Antibody variants against the flagellar protein FliT

The target was FliT from Pseudomonadota, a protein associated with assembly of the bacterial flagellum. Its binding site was mostly helical, with a short loop alongside, and offered a mixture of aromatic, aliphatic and charged side chains. The binder was an antibody Fv. All structures and outcomes described here were predicted by computation, and none was measured in an experiment.

The target sequence was: MTTSARTGPKWTQDQAIAYEAALEAINDVIAGYSEQIAMEQQRPTQSASRIEWLEMRTDQATAIMDSLNVTDTDNVRQVLTEYSAIVRARDAAEAVRIAA

The starting antibody was: VH: QVQLVQSGAEVKKPGASVKVSCKAFGYISILDVIHWVRQAPGQGLEWVGWIDPYIGKTNYAQKFQGRVTMTRDTSISTAYMELSRLRSDDTAVYYCARIAVLWEELIYFDYWGQGTMVTVSS VL: DIQMTQSPSSVSASVGDRVTIACRASQSIYSYLNWYQQRPGKAPQLLIYAASSLQSGVPSRFSGSGSGTDFTLTINSLQPEDFATYYCQQEDDVPYTFGGGTKLEIK

Predicted structure:
Amino acid sequence: MTTSARTGPKWTQDQAIAYEAALEAINDVIAGYSEQIAMEQQRPTQSASRIEWLEMRTDQATAIMDSLNVTDTDNVRQVLTEYSAIVRARDAAEAVRIAA
Amino acid sequence: QVQLVQSGAEVKKPGASVKVSCKAFGYISILDVIHWVRQAPGQGLEWVGWIDPYIGKTNYAQKFQGRVTMTRDTSISTAYMELSRLRSDDTAVYYCARIAVLWEELIYFDYWGQGTMVTVSS
Amino acid sequence: DIQMTQSPSSVSASVGDRVTIACRASQSIYSYLNWYQQRPGKAPQLLIYAASSLQSGVPSRFSGSGSGTDFTLTINSLQPEDFATYYCQQEDDVPYTFGGGTKLEIK
């Protein structure tokens, strides 16, 4: 990242790193929801409302990603924290299934 | 560390409307979805619907379709449930609740408001 | 709508007893079942999610089992604070219906 005082405010390296990590976490979560929708659609008695819930969660994640501002440091960190927690919970559950 | 605080008790006549509020305090998750559940006196629990405060999407139990409207004001972290054309069997305690944050989209109500008594009497 | 049938509707028991509460769904809900405890005048509190997973802070004397349509909440060695009403709740499909409740009373 580069900063120029004559062209207005810029973001820092730390802000850019956090912003890109937040986008990666959001996209990872969205991909997980898409996989769960596909698995639900293959069930003999699929739940339309679970698919609708997952679609709402996907729409929510997309709206958050679209509104994310690299210079809003507190918002970016909150987004990164919350979506990373979902990714970690998914990975922990998968690790338990594999070990079993 | 999340606290949900609901508006005070209401007494209404049949045919009126009631609007119950649910304000979130403490750590306010960007992933919050607010569910509404009611309990008539001496009776069990009944799910009313949910609202996503971020995008405003809603889902209502069919029993309440056409009579319930869920809204939000994100600037004050508050969700609302309005029930119209009230009748005596709408007398109940109305709870707001939010889910725990889980990756598997499990829906269980870990945080509950204190409840709002709505009495519909002639 | 998925109907949830709880039994018994009430049970009298003594401190130290083992109590079993049953919940039956009108169709398979896999393991999408939660158990709540409600004390008089209070909001419900989560005990068990996903049929058998114990919520953080809930004593180990509570356990849940079952899948499909038949589910059980067991309370081992009843304590005075366990006298409350218990609800099962399915979360497989909307509306997220609750069982009728089981009132656990001191004998």

Residues were numbered sequentially along each chain, without an antibody numbering scheme. Each design was built from, and compared with, the best one so far, called the reference. At first, that was the starting antibody.

The first design had histidine in place of heavy-chain Tyr27, and predicted affinity fell. In CDR-H1, the tyrosine had rested against the target's Glu82 and hydrogen-bonded to it, whereas histidine made no lasting contact. The shorter side chain probably could not reach the carboxylate, and new contacts in CDR-H3 did not compensate.

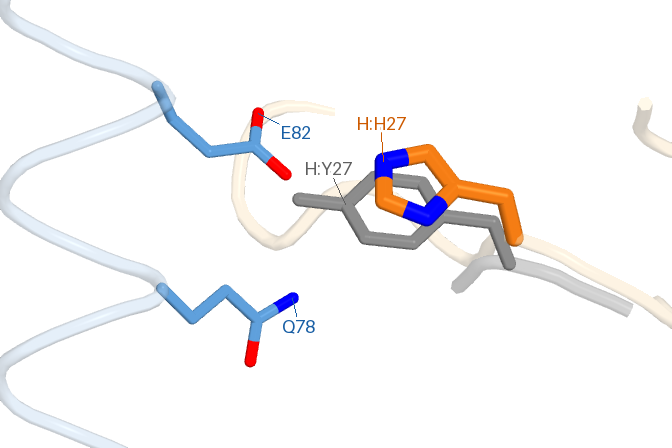
Heavy-chain Tyr27 (gray) and its histidine replacement (orange), with target Gln78 and Glu82 (blue). Only one of the repeated predictions is pictured each time, with dashes for its possible hydrogen bonds; only those that persist from model to model count as bonds in the text.

Next came asparagine in place of heavy-chain Ser29, methionine in place of heavy-chain Tyr54 and alanine in place of light-chain Asp92. Together they were predicted to impair binding. Asparagine touched the target's Glu82 without the serine's hydrogen bond. Methionine, in CDR-H2, lost the tyrosine's bond to target Ser67 and its contact with Ala63, while alanine, in CDR-L3, gave up a salt bridge to target Arg50. Each change removed a polar interaction, so none could be singled out.

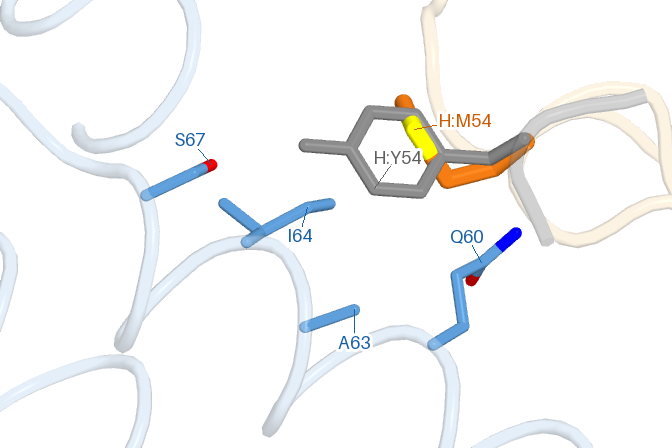
Methionine in place of heavy-chain Tyr54, with target Gln60, Ala63, Ile64 and Ser67.

With alanine in place of heavy-chain Trp50, proline in place of heavy-chain Glu104 and serine in place of light-chain Asp93, predicted affinity rose sharply. The glutamate in CDR-H3 had only grazed the target's Gln36, but proline lay against target Trp53, and nearby heavy-chain Leu102 gained contact with the target's Ala85 and Ile86. Alanine lost the tryptophan's packing against target Trp53 and Met56, and serine lost hydrogen bonds to target Ser47 and Ser49. Proline may have stiffened the loop while alanine made room, though their contributions were not separated. This design became the reference.

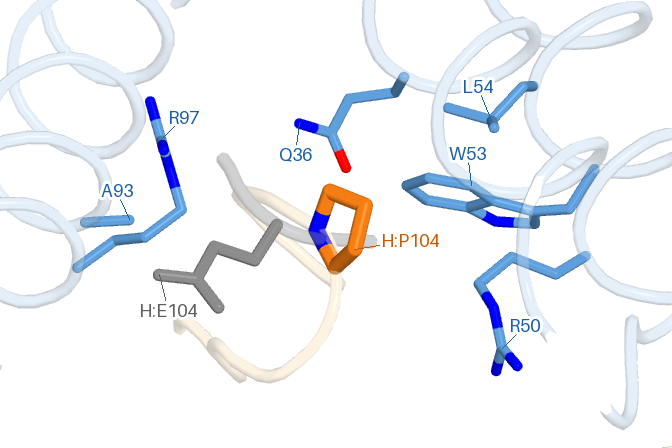
Proline in place of heavy-chain Glu104, with target Gln36, Arg50, Trp53 and Leu54.

Serine in place of light-chain Asp92 was predicted to weaken binding greatly. The backbone hydrogen bond to the target's Ser47 survived, but the salt bridge to its Arg50 disappeared. New hydrogen bonds from other light-chain residues did not make up the difference, suggesting that the negative charge mattered in this reference.

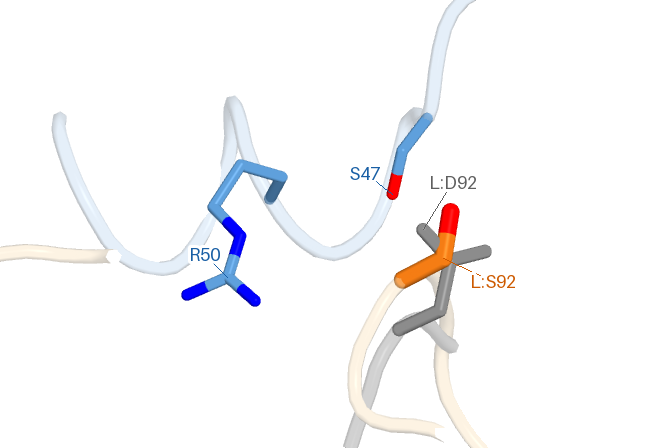
Serine in place of light-chain Asp92, with target Ser47 and Arg50.

With isoleucine in place of heavy-chain Ser29, predicted binding was reduced. Serine had hydrogen-bonded to the target's Glu82. Isoleucine bonded to it through the backbone and packed more widely, reaching target Ile64, Gln78 and Val79. However, the antibody shifted, and heavy-chain Tyr27 and Ile28 lost their hydrogen bonds to the target. The extra bulk seemed to gain contacts at its neighbours' expense.

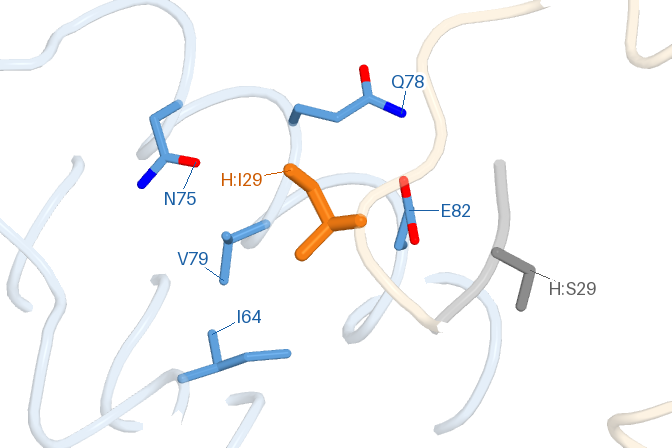
Isoleucine in place of heavy-chain Ser29, with the earlier antibody overlaid on the new pose beside target Ile64, Gln78, Val79 and Glu82.

Threonine in place of heavy-chain Tyr27 was predicted to diminish binding. In this reference the tyrosine had hydrogen-bonded to both Gln78 and Glu82 of the target, and threonine held on to neither. Taken with the histidine result, this suggested that a polar group needed the tyrosine's reach to be useful here.

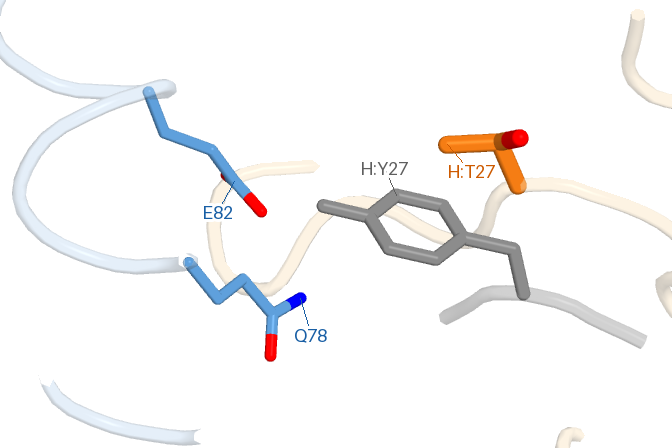
Threonine in place of heavy-chain Tyr27, with target Gln78 and Glu82.

Asparagine in place of light-chain Ser93 left predicted binding essentially unchanged. Serine had only brushed the target's Ser47 and Ser49, while asparagine packed against both and hydrogen-bonded to Ser47. Such a bond may merely have replaced one to water. The reference kept its serine.

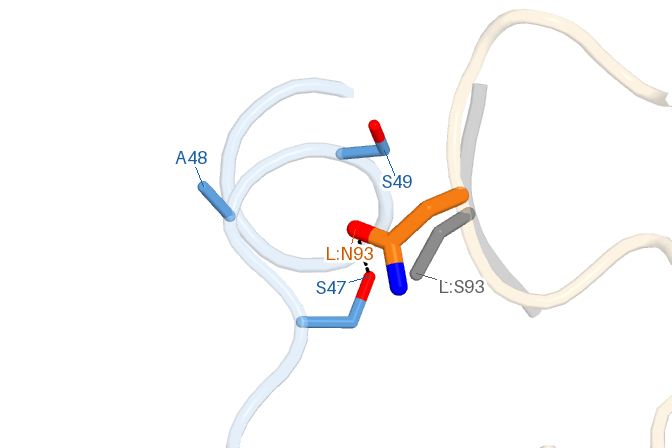
Asparagine in place of light-chain Ser93, with target Ser47, Ala48 and Ser49.

Histidine in place of heavy-chain Trp103 was predicted to improve binding. This CDR-H3 tryptophan had spread across the target's Gly32, Tyr33, Gln36, Ile86 and Arg90, whereas histidine just reached its Ala89. Elsewhere, heavy-chain Ile30 and Val33 gained packing against target Ile64 and Trp53, respectively, while other contacts were lost. The local contacts did not explain the gain, although a smaller ring may have let the loops settle more comfortably. Histidine was carried forward in the new reference.

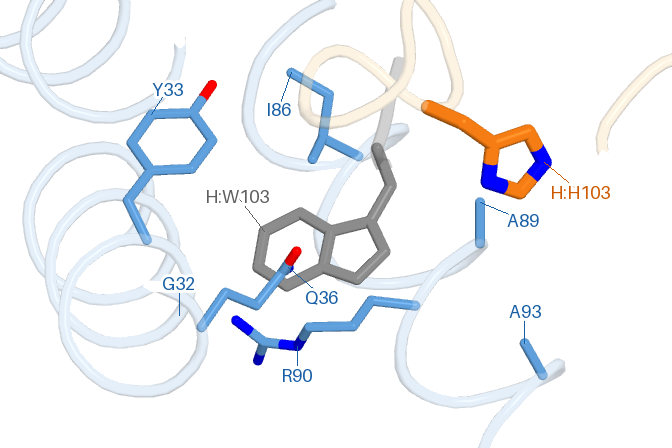
Histidine in place of heavy-chain Trp103, with target Tyr33, Gln36, Ile86, Ala89 and Arg90.

With tyrosine in place of light-chain Ser93, predicted affinity stayed about level. Serine had by now formed a hydrogen bond to the target's Ser47. Tyrosine instead leaned on that residue and bonded to the backbone of target Thr45. The exchange appeared to be an even one, and the reference stood.

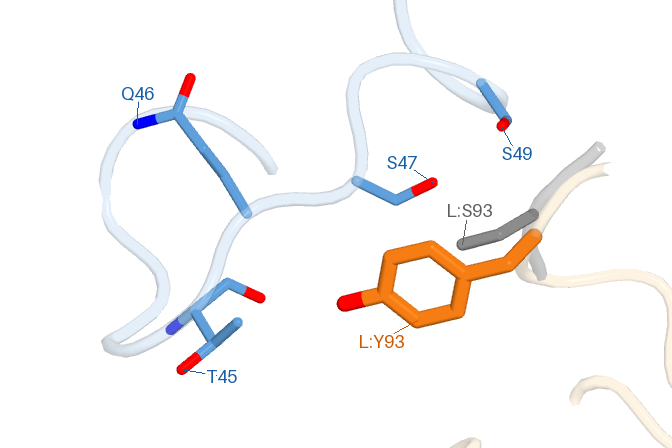
Tyrosine in place of light-chain Ser93, with target Thr45, Gln46, Ser47 and Ser49.

The next design put tyrosine in place of heavy-chain Ile107, and predicted affinity fell steeply. Isoleucine had packed against the target's Trp53, but tyrosine lay against its Glu82 and Ala85. Heavy-chain Ile99 also lost touch with target Trp53, and heavy-chain Leu102 with target Ala85 and Ala89. The large ring apparently disrupted how CDR-H3 sat on the helices, outweighing new polar contacts from the light chain.

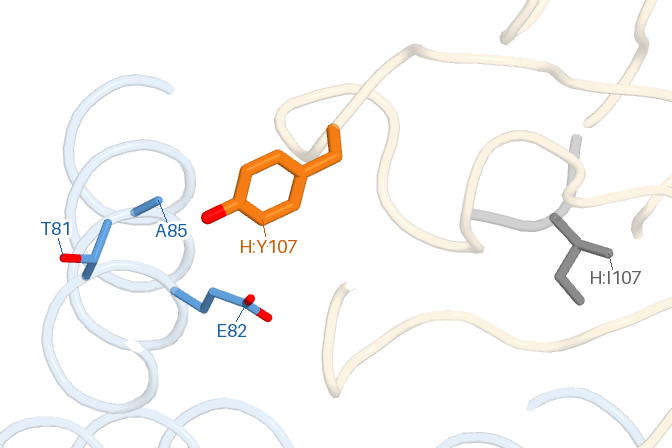
Tyrosine in place of heavy-chain Ile107, with the earlier antibody overlaid on the new pose beside target Thr81, Glu82 and Ala85.

Methionine in place of heavy-chain Leu102 made no appreciable difference to predicted binding. Both side chains covered the target's Ala85 and Ala89, a small nonpolar patch that seemed to accept either shape. Leucine was retained.

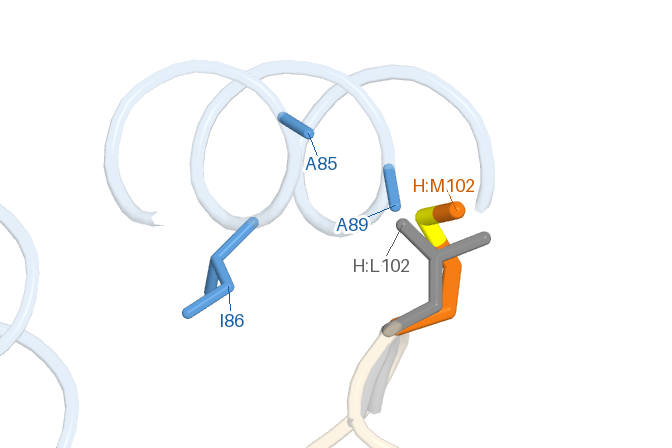
Methionine in place of heavy-chain Leu102, with target Ala85, Ile86 and Ala89.

Aspartate in place of heavy-chain Ile30 was predicted to impair binding severely. Isoleucine had nestled among the target's Ile64, Gln78, Val79 and Tyr83, with its backbone bonded to Glu82. Aspartate made only a backbone hydrogen bond to target Gln60. Burying a carboxylate is costly, which probably made it a poor match for this largely hydrophobic patch.

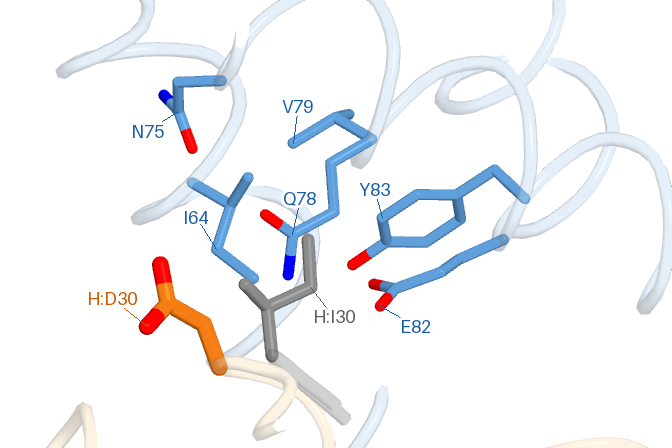
Aspartate in place of heavy-chain Ile30, with target Ile64, Gln78, Val79, Glu82 and Tyr83.

One design changed the heavy chain at three positions, with tyrosine in place of Ile28, tryptophan in place of Val33 and tyrosine in place of Val101. Predicted binding was reduced. Heavy-chain Tyr28 kept the backbone bond to target Gln78. The tryptophan extended the valine's packing on target Trp53 to include Met56, and heavy-chain Tyr101 pressed against target Glu82 and Ile86, where valine had hardly made contact. Heavy-chain Asp52 lost its packing on target Met56, but the contacts gave no clear cause for the decline.

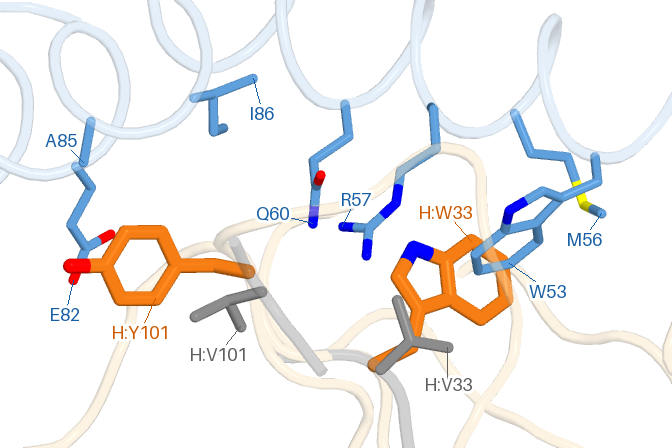
Tryptophan in place of heavy-chain Val33 and tyrosine in place of heavy-chain Val101, with target Trp53, Met56, Glu82 and Ile86.

With aspartate in place of light-chain Ser93, predicted binding was about the same. The hydrogen bond simply moved from the target's Ser47 to its Ser49, and serine stayed in the reference. Because this change restored the starting residue, it suggested that the earlier large gain had come from heavy-chain Ala50, Pro104 or both.

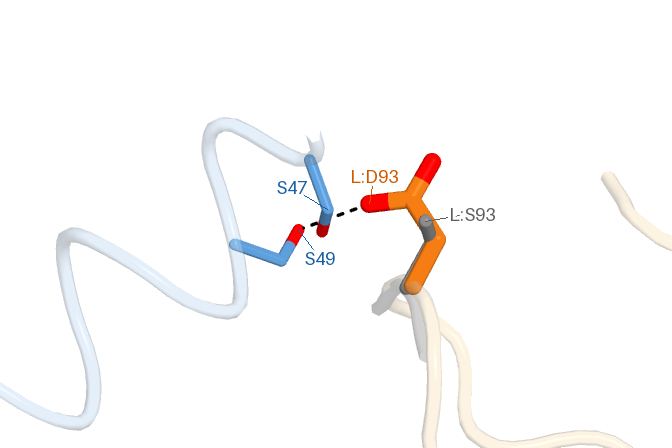
Aspartate in place of light-chain Ser93, with target Ser47 and Ser49.

Threonine in place of heavy-chain Ser29, arginine in place of heavy-chain Leu31 and glutamate in place of light-chain Asp92 were jointly predicted to weaken binding. Threonine preserved the hydrogen bond to target Glu82, and arginine added a salt bridge to it while keeping the leucine's contacts. However, heavy-chain Ile30 lost its backbone bond to that glutamate and its packing on target Val79, so crowding in CDR-H1 was one possible cause. Light-chain Asp92 had no salt bridge in this reference and sat near the like charge of target Glu40, as did its replacement.

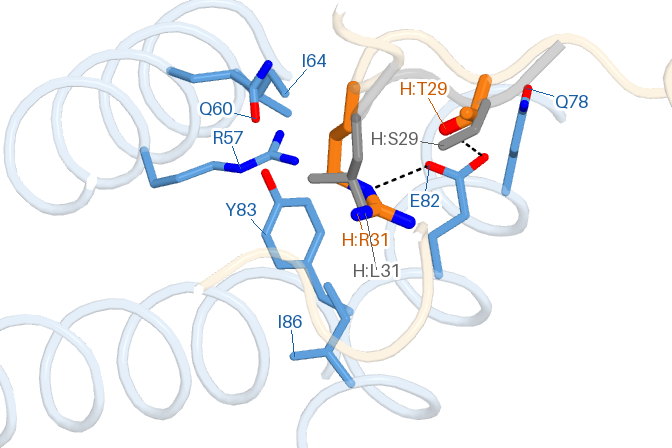
Arginine in place of heavy-chain Leu31 and threonine in place of heavy-chain Ser29, with target Arg57, Gln60, Ile64, Glu82 and Tyr83.

Asparagine in place of heavy-chain Ile99 was predicted to strengthen binding. At the base of CDR-H3, both residues packed against the target's Trp53, but with asparagine present, heavy-chain His35 reached that ring too. Removing the branched isoleucine may have allowed a closer fit around it. This design became the reference.

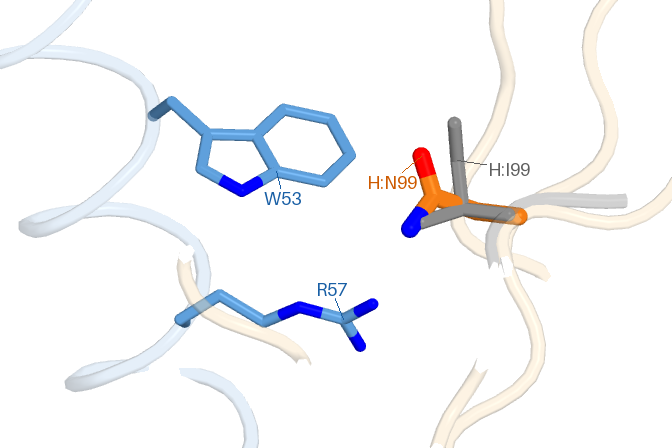
Asparagine in place of heavy-chain Ile99, with target Trp53 and Arg57.

Another design combined asparagine in place of heavy-chain Asp52, aspartate in place of heavy-chain Glu105 and aspartate in place of light-chain Ser93. Predicted affinity hardly moved. Asparagine stayed against the target's Met56 but lost the packing and hydrogen bond to its Gln60. Heavy-chain Asp105 gained a hydrogen bond to target Gln36 and lost a backbone bond to target Trp53, while light-chain Asp93 again bonded to target Ser49 instead of Ser47. The effects may have been small or may have cancelled, and the changes were not kept.

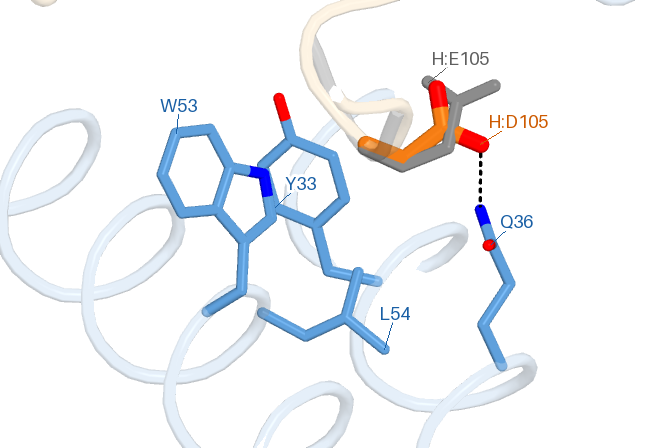
Aspartate in place of heavy-chain Glu105, with target Tyr33, Gln36, Trp53 and Leu54.

The best design overall therefore carried heavy-chain Ala50, Asn99, His103 and Pro104, together with light-chain Ser93. Its predicted binding was greatly improved over the start, and its interface was modelled with confidence.

Its sequence was: VH: QVQLVQSGAEVKKPGASVKVSCKAFGYISILDVIHWVRQAPGQGLEWVGAIDPYIGKTNYAQKFQGRVTMTRDTSISTAYMELSRLRSDDTAVYYCARNAVLHPELIYFDYWGQGTMVTVSS VL: DIQMTQSPSSVSASVGDRVTIACRASQSIYSYLNWYQQRPGKAPQLLIYAASSLQSGVPSRFSGSGSGTDFTLTINSLQPEDFATYYCQQEDSVPYTFGGGTKLEIK

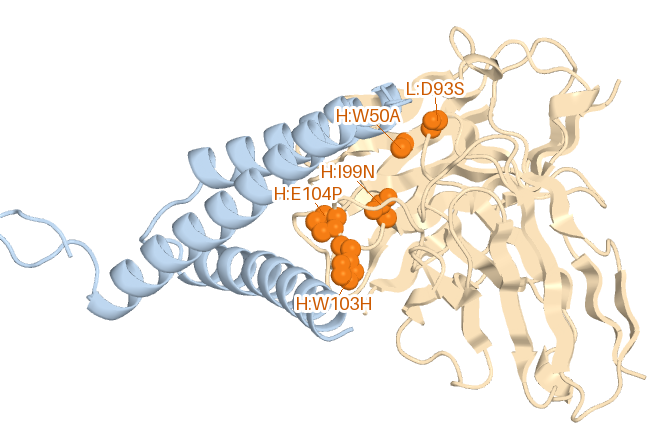
The whole final complex, with FliT in pale blue, the antibody in pale orange and the side chains that differ from the start as orange spheres.

What, then, did this target want from a binder? In CDR-H1, the predictions favored a hydrophobic side chain at heavy-chain position 30, facing the target's Ile64 and Val79, with a long tyrosine at heavy-chain position 27 and a small serine at 29 bonding to target Glu82. Around the target's Trp53, they favored a cluster of modestly sized residues: heavy-chain Val33, His35, Asn99, Pro104 and Ile107. Histidine was preferred to tryptophan at heavy-chain position 103. CDR-H2 supplied polar contacts, from heavy-chain Asp52, Tyr54 and Lys57 to target Gln60, Ser67 and Asp59, respectively, though none was tested alone. Aspartate was favored at light-chain position 92, even though its salt bridge to target Arg50 did not persist in the best design. Light-chain position 93 tolerated varied side chains, and heavy-chain position 102 accepted leucine or methionine.

The predictions argued against putting an acid at heavy-chain position 30, shortening heavy-chain Tyr27, enlarging heavy-chain Ser29 or Ile107, or removing the charge of light-chain Asp92. Extra contacts from a larger side chain were a poor guide to predicted affinity, which seemed to depend more on how well the surrounding loops stayed seated.